# Editing a helical minibinder against a phage minor tail protein

The starting design was a 65-residue minibinder that laid two helices against a minor tail protein from an unclassified Caudoviricetes phage.

Target sequence: MSMAVLFYGYSLGVPSDGDWAIKNADEFEPDWLTEAEADMEADEDGEGYEYHMRRAVLLADEVPEEEITRENAEALMKERCSMEIITFGHSNTQFYGLALTGSVYRADDWSPVCITPNFEWNPNLHIPGVDFPDDGYLHHALRALWMEPTQERASWILAPQEY

Starting binder: NLPYDVESMSIEELDKLANELLLEAFDKRIEYNQEPSEEIYREIESLVRIIVAIMIEINKKEAQQ

This is the structural model for those sequences.
Amino acid sequence: MSMAVLFYGYSLGVPSDGDWAIKNADEFEPDWLTEAEADMEADEDGEGYEYHMRRAVLLADEVPEEEITRENAEALMKERCSMEIITFGHSNTQFYGLALTGSVYRADDWSPVCITPNFEWNPNLHIPGVDFPDDGYLHHALRALWMEPTQERASWILAPQEY
Amino acid sequence: NLPYDVESMSIEELDKLANELLLEAFDKRIEYNQEPSEEIYREIESLVRIIVAIMIEINKKEAQQ
């Protein structure tokens, strides 16, 4: 139960508005998204996006398919890829982020604020001098997801988290 | 140059401090979105730097356990 999250990486957008950073979304849908939407139609767990994104990144990093389960995908992505898929935002709008492992910090807040998340953090709010290693892992994951986010580069993102 | 002696603090104390600073940084982000200024930006940057330094110290202490 956090009211704020800080992470280093990319904001990936929201699925509800078709606002994903999917390349050529009018003409192409990557397999992981098709599979996630099929799971959600079957009402299997309602959280198909995260698992299928993690699975897609793990497969692109040549993790054997038989090693990947719904229960282990998060831990495996952290361990094998040094990344995690996170969620943030308000109760009615869930945003996704791609973060370097170890960069994620969540805080509790009892002082409620009503905030519309800004996916495209003001580009001038990049916080230099506290760098993680080269973001090649992040770029590899974005390619595996067939995504092209509006952020020009990885950055520190300070975002709301509400339940 | 940190205002806190993070190496002398326990993981619990560090986590509590990071939590408080992150909420402060978030309040400043709200202020920045309403009326952007370099001063507010610098305050957010300073808070985030401290939070990251605390996160690094927590990881270091956990690795020593």

The binder's first helix ran across target strand residues including A4, Y105, A107 and L158. Its second helix met target L6, W156 and the loop around I127. All structures here were computed, and each effect reflects how a prediction scored the interface, with nothing measured. Each mutant was made from, and compared with, the running best, which at first was the starting design.

## N19->G

Binder N19, in the first helix, lay against target A107 and hydrogen-bonded to Y105 and the backbone of D108. Glycine was predicted to destabilize the complex, and the model could not place the mutant reliably. Removing the side chain probably cost both packing and polar contact, and glycine also tends to loosen a helix.

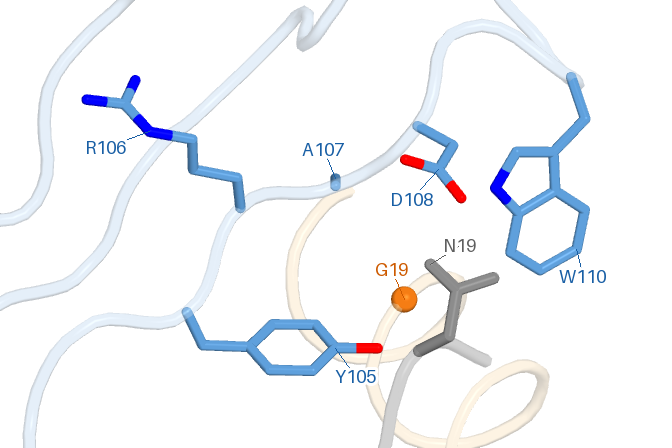
N19->G near target Y105, A107 and D108, with the old side chain gray, the new residue orange and target residues blue. In every panel, a dashed line is a polar contact in that particular model; the text goes by what most predictions agree on, which may be fewer bonds.

## A25->M

Binder A25, further along that helix, only grazed target L158. With methionine, predicted affinity was far lower, and no dependable pose emerged. There may have been too little room for a long side chain, though no contacts were available to confirm this.

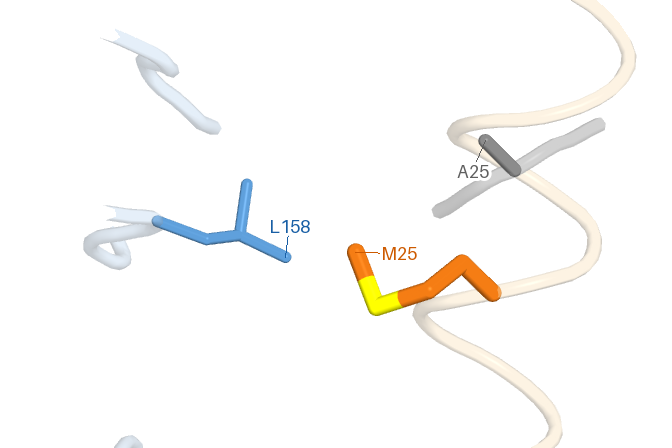
A25->M beside target L158.

## N19->H

Histidine next replaced binder N19, with its contacts to target Y105, A107 and D108. The score was essentially unchanged, and the starting design remained the running best. H19 rested on target Y105 and A107 and hydrogen-bonded to Y105 and the backbone of R106, while binder L22 lost touch with target L6. Taken with the glycine result, this suggested that the site could use different side chains, provided they both packed and formed hydrogen bonds.

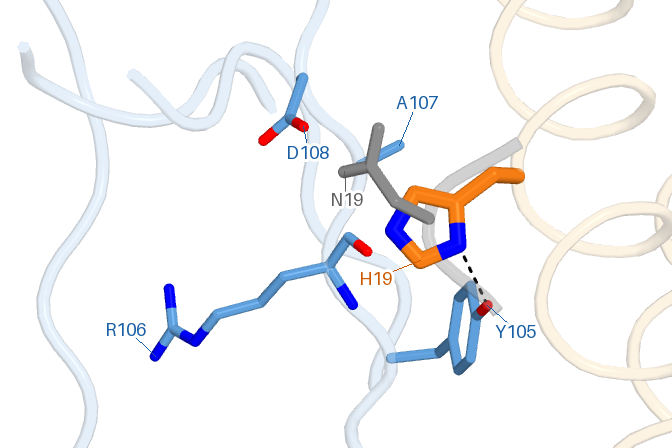
N19->H among target Y105, R106, A107 and D108.

## S8->G, E13->Q and N33->D

None of these binder residues had a lasting contact with the target. S8 lay in a loop, and E13 and N33 in the first helix. Together the edits gave a predicted gain, and all three were carried forward. The new residues made no persistent contacts either, so the interface did not explain the result, and no single edit could be credited.

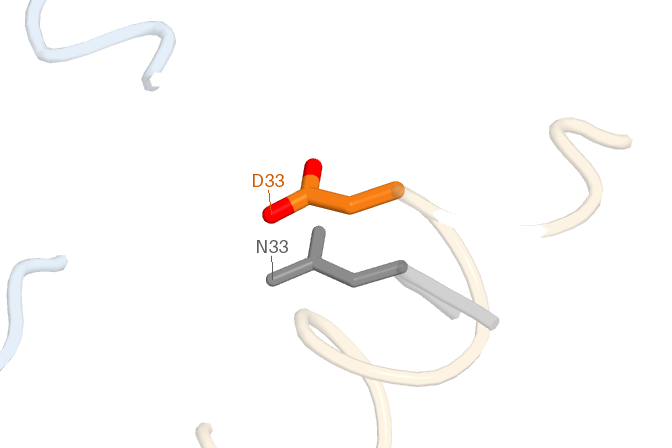
N33->D, with no target residue near enough to be drawn.

## E45->Q

Binder E45, in the second helix, leaned on target I127. The glutamine mutant was inferior by the score. Q45 kept that contact and added a hydrogen bond to the backbone of target P128, so the contacts did not account for the loss. The negative charge may have been useful, perhaps within the binder itself.

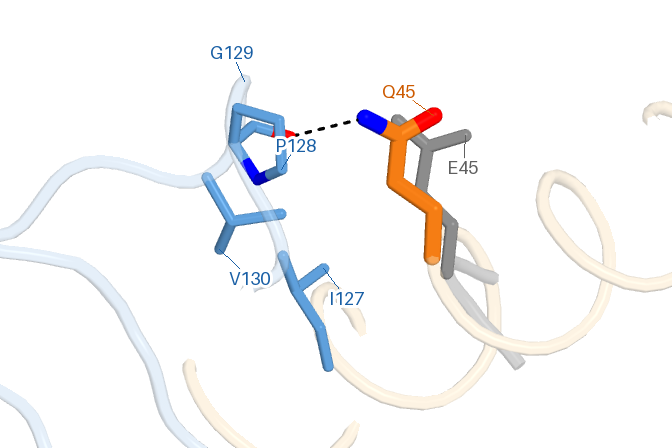
E45->Q beside the target loop from I127 to V130.

## L23->V

Binder L23, in the first helix, sat against target A107. Valine left predicted affinity about level and was not kept. V23 touched target W110 instead, while contact with target L125 passed from binder Y41 to I44. The smaller hydrophobic side chain seemed to trade one contact for a comparable one.

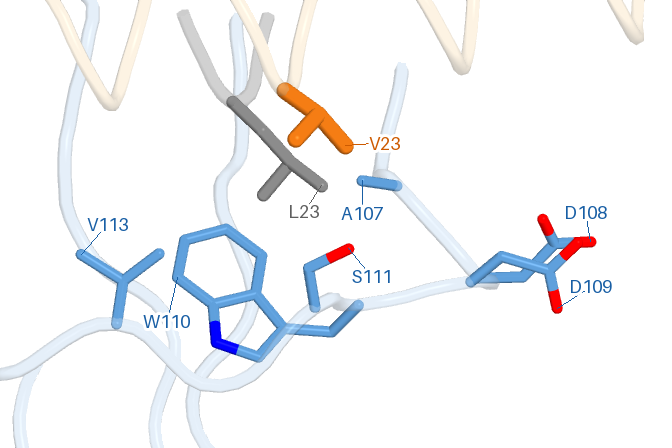
L23->V near target A107, D109 and W110.

## Y41->M

In the second helix, binder Y41 lay against target L125 and hydrogen-bonded to the backbone of H126. Methionine was predicted to stabilize the complex, and this mutant became the running best.

M41 gave up the hydrogen bond but nestled against both L125 and P128 of the target. Binder R29 gained a hydrogen bond to the backbone of target P123, and V48 took over from V52 in touching target V130. A flexible nonpolar chain may have fitted this loop better than a rigid ring, and an exposed hydrogen bond is often worth little because water can replace it.

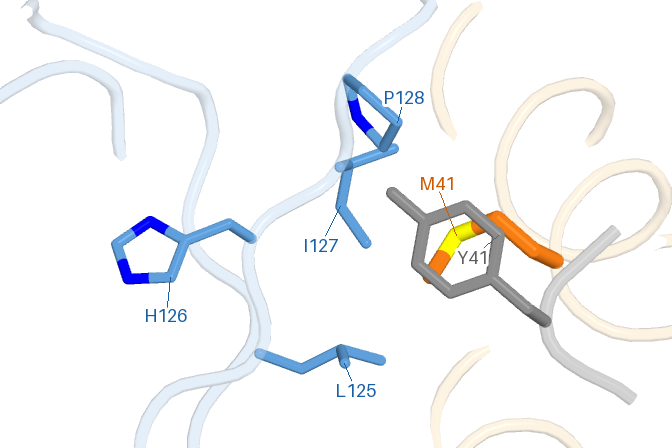
Y41->M against target L125, H126, I127 and P128.

## R49->P

Binder R49, in the middle of the second helix, touched target V130 and hydrogen-bonded to the backbone of G129. Proline brought a large predicted loss. P49 still met V130, but the hydrogen bond disappeared, as did the contacts of binder R29, Y32 and M41 with target P123, L125 and P128, respectively. Proline lacks the backbone NH that a helix needs, so it probably distorted the surface facing this loop.

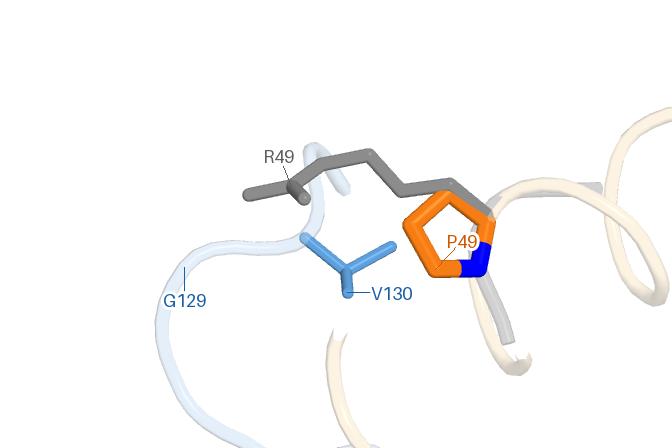
R49->P next to target G129 and V130.

## L22->F

Binder L22, in the first helix, was seated on target A4, Y105, R106 and A107. By the model, the phenylalanine mutant was much less likely to bind. The ring reached target V5, L6 and L158, but binder D15 lost its hydrogen bonds to target Y105, and N19 no longer rested on A107. The extra bulk probably levered the neighboring part of the helix away, costing more than the new contacts supplied.

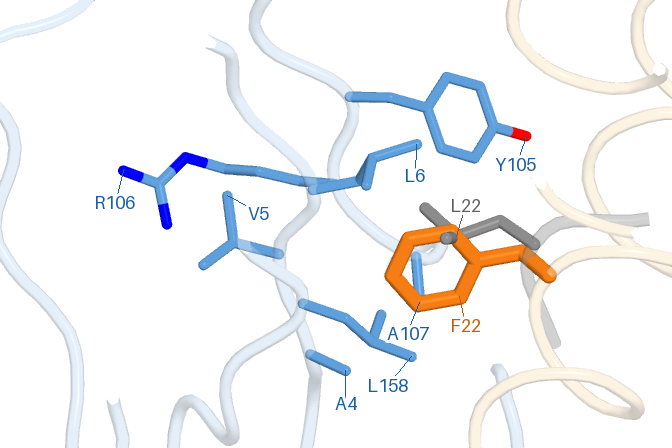
L22->F among target A4, L6, Y105, A107 and L158.

## R29->V

Binder R29, late in the first helix, lay along target F119, L125 and L158 and hydrogen-bonded to the backbones of N122, P123 and L158. The valine mutant was far inferior by the score. V29 merely brushed L158, and binder Y32 and M41 both left target L125, although L22 and F26 picked up contacts with target L158 and I115. Arginine can pack with its long stem while its tip bonds to backbone carbonyls, and valine was evidently too short and nonpolar to stand in for it.

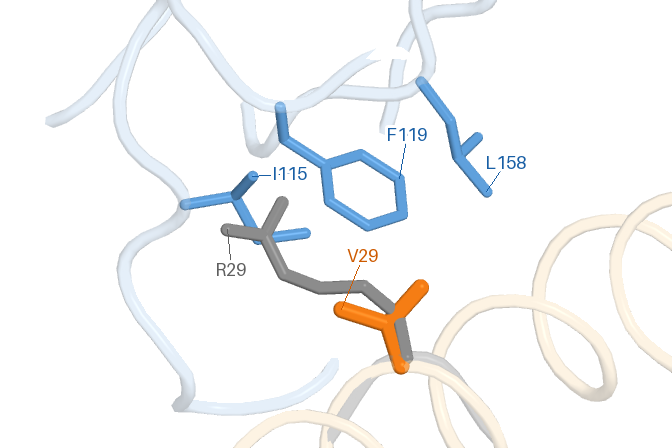
R29->V near target I115, F119 and L158, with the old binder laid onto the new pose.

## R29->Y

Tyrosine was then tried in place of binder R29, which spanned the target's F119 to L125 stretch and the strand at L158. Predicted affinity was lower. Y29 retained the contact with target L125 and the hydrogen bond to P123 but lost the rest. Binder F26 also parted from target F119, and M41 from P128. Tyrosine's reach and hydroxyl seemed to replace some of arginine's work, consistent with a milder loss than valine caused.

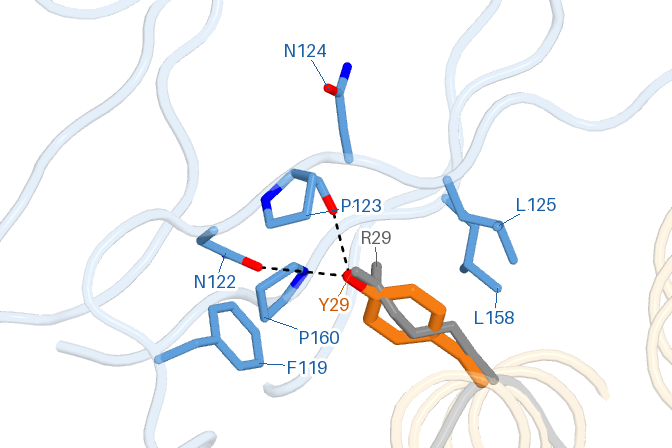
R29->Y among target F119, N122, P123, L125 and L158.

## A25->S, F26->N and Y32->M

In the binder's first helix, A25 grazed target L158, F26 sat among A4, F119, L158, A159 and P160, and Y32 rested on L125. The combination was predicted to destabilize the complex severely.

S25 still skimmed L158, but N26 kept only A4, and M32 made no lasting contact. Binder R29 lost target F119 and its hydrogen bond to N122. A small polar amide is a poor match for a nonpolar patch, making F26->N a plausible cause, though its effect was not isolated.

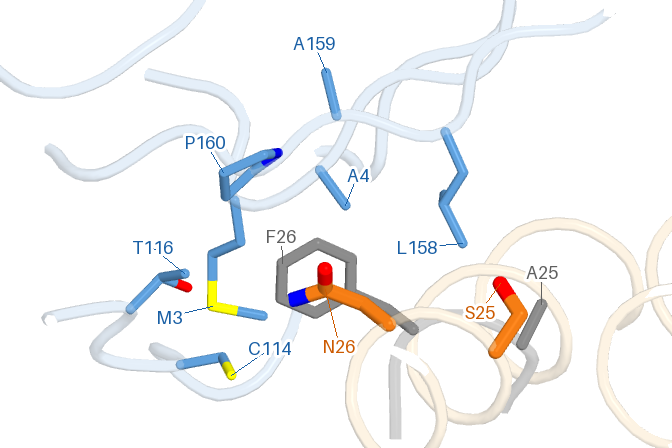
F26->N and A25->S near target A4, L158, A159 and P160.

## V48->M

Binder V48, in the second helix, fitted among target L6, I127 and V130. Methionine sharply lowered predicted affinity. M48 kept L6 and I127 but lost V130, and binder R29, Y32 and M41 lost contacts with target P123, L125 and P128. A new contact between binder L23 and target D109 did not compensate. The longer side chain probably pushed the target loop away from a site suited to compact valine.

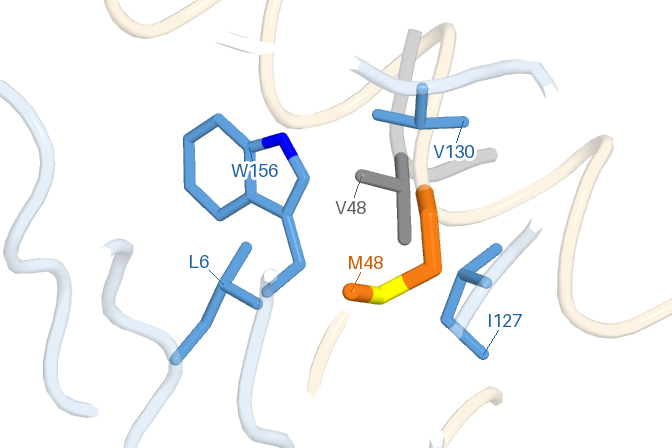
V48->M among target L6, I127, V130 and W156.

## A18->M, F26->W and M55->T

Binder A18 touched target Y105, and F26 covered the patch of A4, F119 and L158 to P160. In the second helix, binder M55 lay on target S103, Y105 and W156. The mutant suffered a large predicted loss.

M18 stayed on Y105, W26 exchanged F119 for I115, and T55 only just reached target G102. Binder D15 lost a hydrogen bond to target Y105. Crowding at binder positions 18 or 26, or lost packing at 55, could each have contributed.

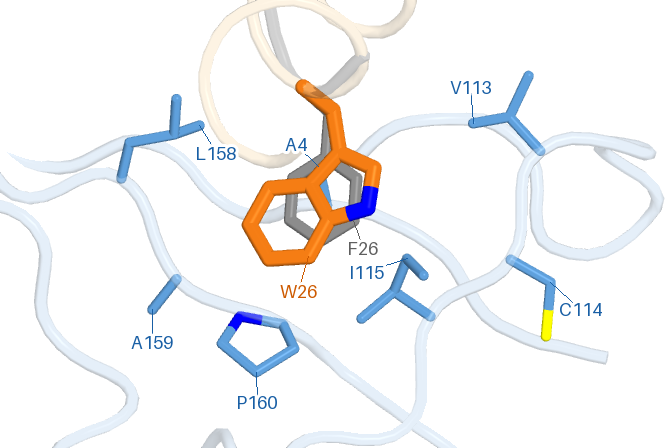
F26->W near target A4, I115, L158, A159 and P160.

## D33->T, I44->T and E45->L

Binder D33 lightly touched target T116 and F119, and I44 brushed L125, I127 and L158. Binder E45 lay along target I127, P128 and G129, hydrogen-bonding to the backbone of G129. By the model, this mutant was far less likely to bind, and its pose was uncertain. The edits removed two negative charges and made a hydrophobic position more polar, but their effects could not be separated.

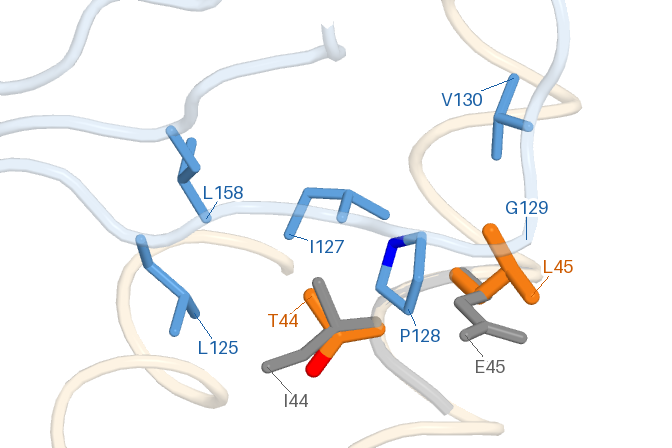
E45->L and I44->T near target L125, I127, P128 and G129, with the mutant laid onto the earlier design's pose.

## D33->G

Here binder D33, with its glancing contact to target T116 and F119, was edited alone. Glycine was inferior by the score and made no persistent contact. So little was lost at the interface that a less stable helix, or the missing charge, seemed a likelier explanation.

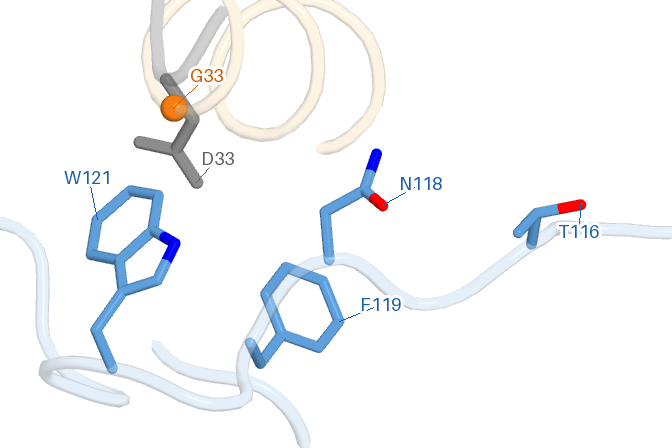
D33->G near target T116, N118, F119 and W121.

## M55->I

Binder M55 stretched across target S103, Y105 and W156. With isoleucine, predicted affinity was higher, and the edit was carried forward. Of those partners I55 kept only Y105, but binder V52 gained target V130 and I56 gained F132, while M41 lost P128. The shorter, still hydrophobic side chain may have let this end of the helix settle against the target loop.

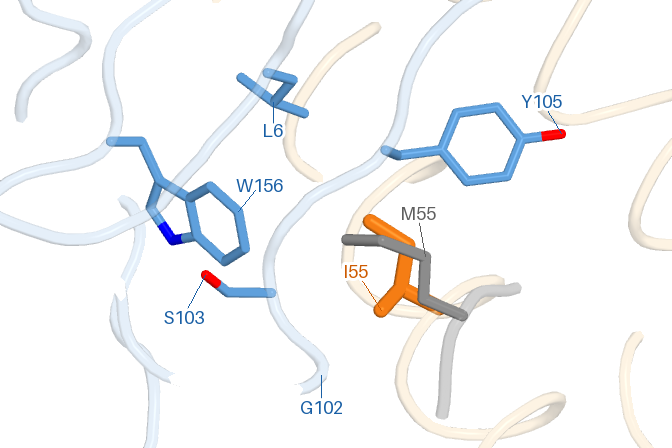
M55->I near target S103, Y105 and W156.

## L23->A, V48->Q and I55->V

Binder L23 touched target A107 and D109, V48 sat among L6, I127 and V130, and I55 rested on Y105. Together the edits were predicted to destabilize the complex greatly, leaving no trustworthy pose. Two hydrophobic side chains had shrunk, and a longer, polar one had been placed at a nonpolar site. Any of these changes could have been responsible.

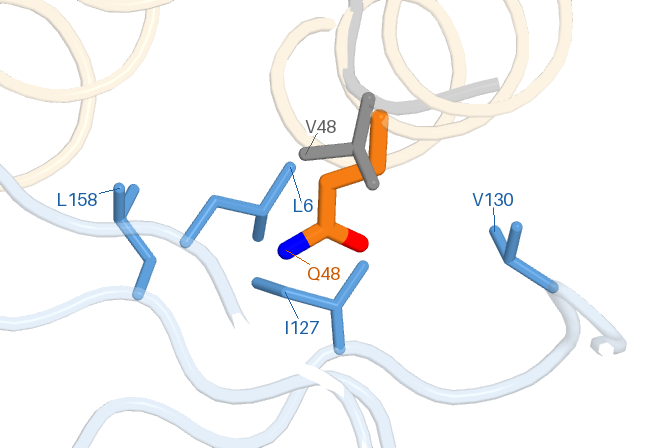
V48->Q near target L6, I127 and V130, with the mutant laid onto the earlier design's pose.

## The final design

The best design overall carried S8->G, E13->Q, N33->D, Y41->M and M55->I. It was far superior to the start by the score, and its interface was predicted with confidence.

Final binder: NLPYDVEGMSIEQLDKLANELLLEAFDKRIEYDQEPSEEIMREIESLVRIIVAIIIEINKKEAQQ

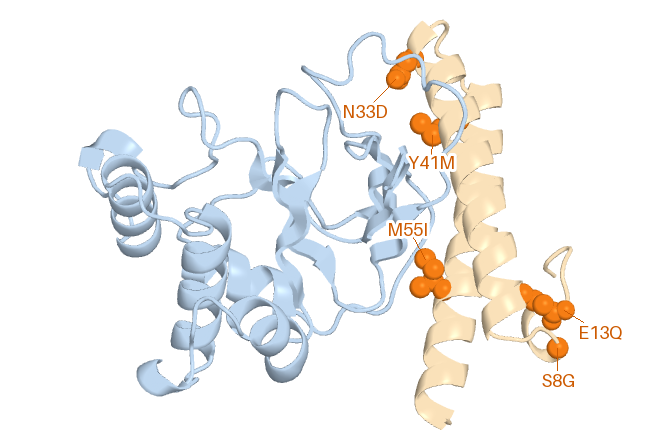
The whole final complex, with the target pale blue, the binder pale orange and side chains that differ from the start as orange spheres.

## What this target wants from a binder

On the binder's first helix, the predictions favored leucine at 22 against target A4, Y105 and A107, and a long hydrogen-bond donor, arginine, at 29 to reach the target backbone at N122, P123 and L158. Phenylalanine at 26 covered the nonpolar patch around target A159, though it was only ever replaced alongside other edits. Binder D15 and N19 supplied hydrogen bonds around target Y105 to D109. Histidine served about as well at binder position 19, as did valine at 23, while 25 was best left small.

On the second helix, the predictions favored hydrophobic side chains of matching size: methionine at 41 against target L125, valine at 48 among L6, I127 and V130, and isoleucine at 55 on Y105. Glutamate at 45 and arginine at 49 were preferred beside the target loop.

The predictions argued against extra bulk at binder positions 22, 25 and 48, against replacing R29, and against glycine or proline within the helices. They rewarded side chains that appeared to let their neighbors stay seated, and an added contact or hydrogen bond did not by itself promise a gain.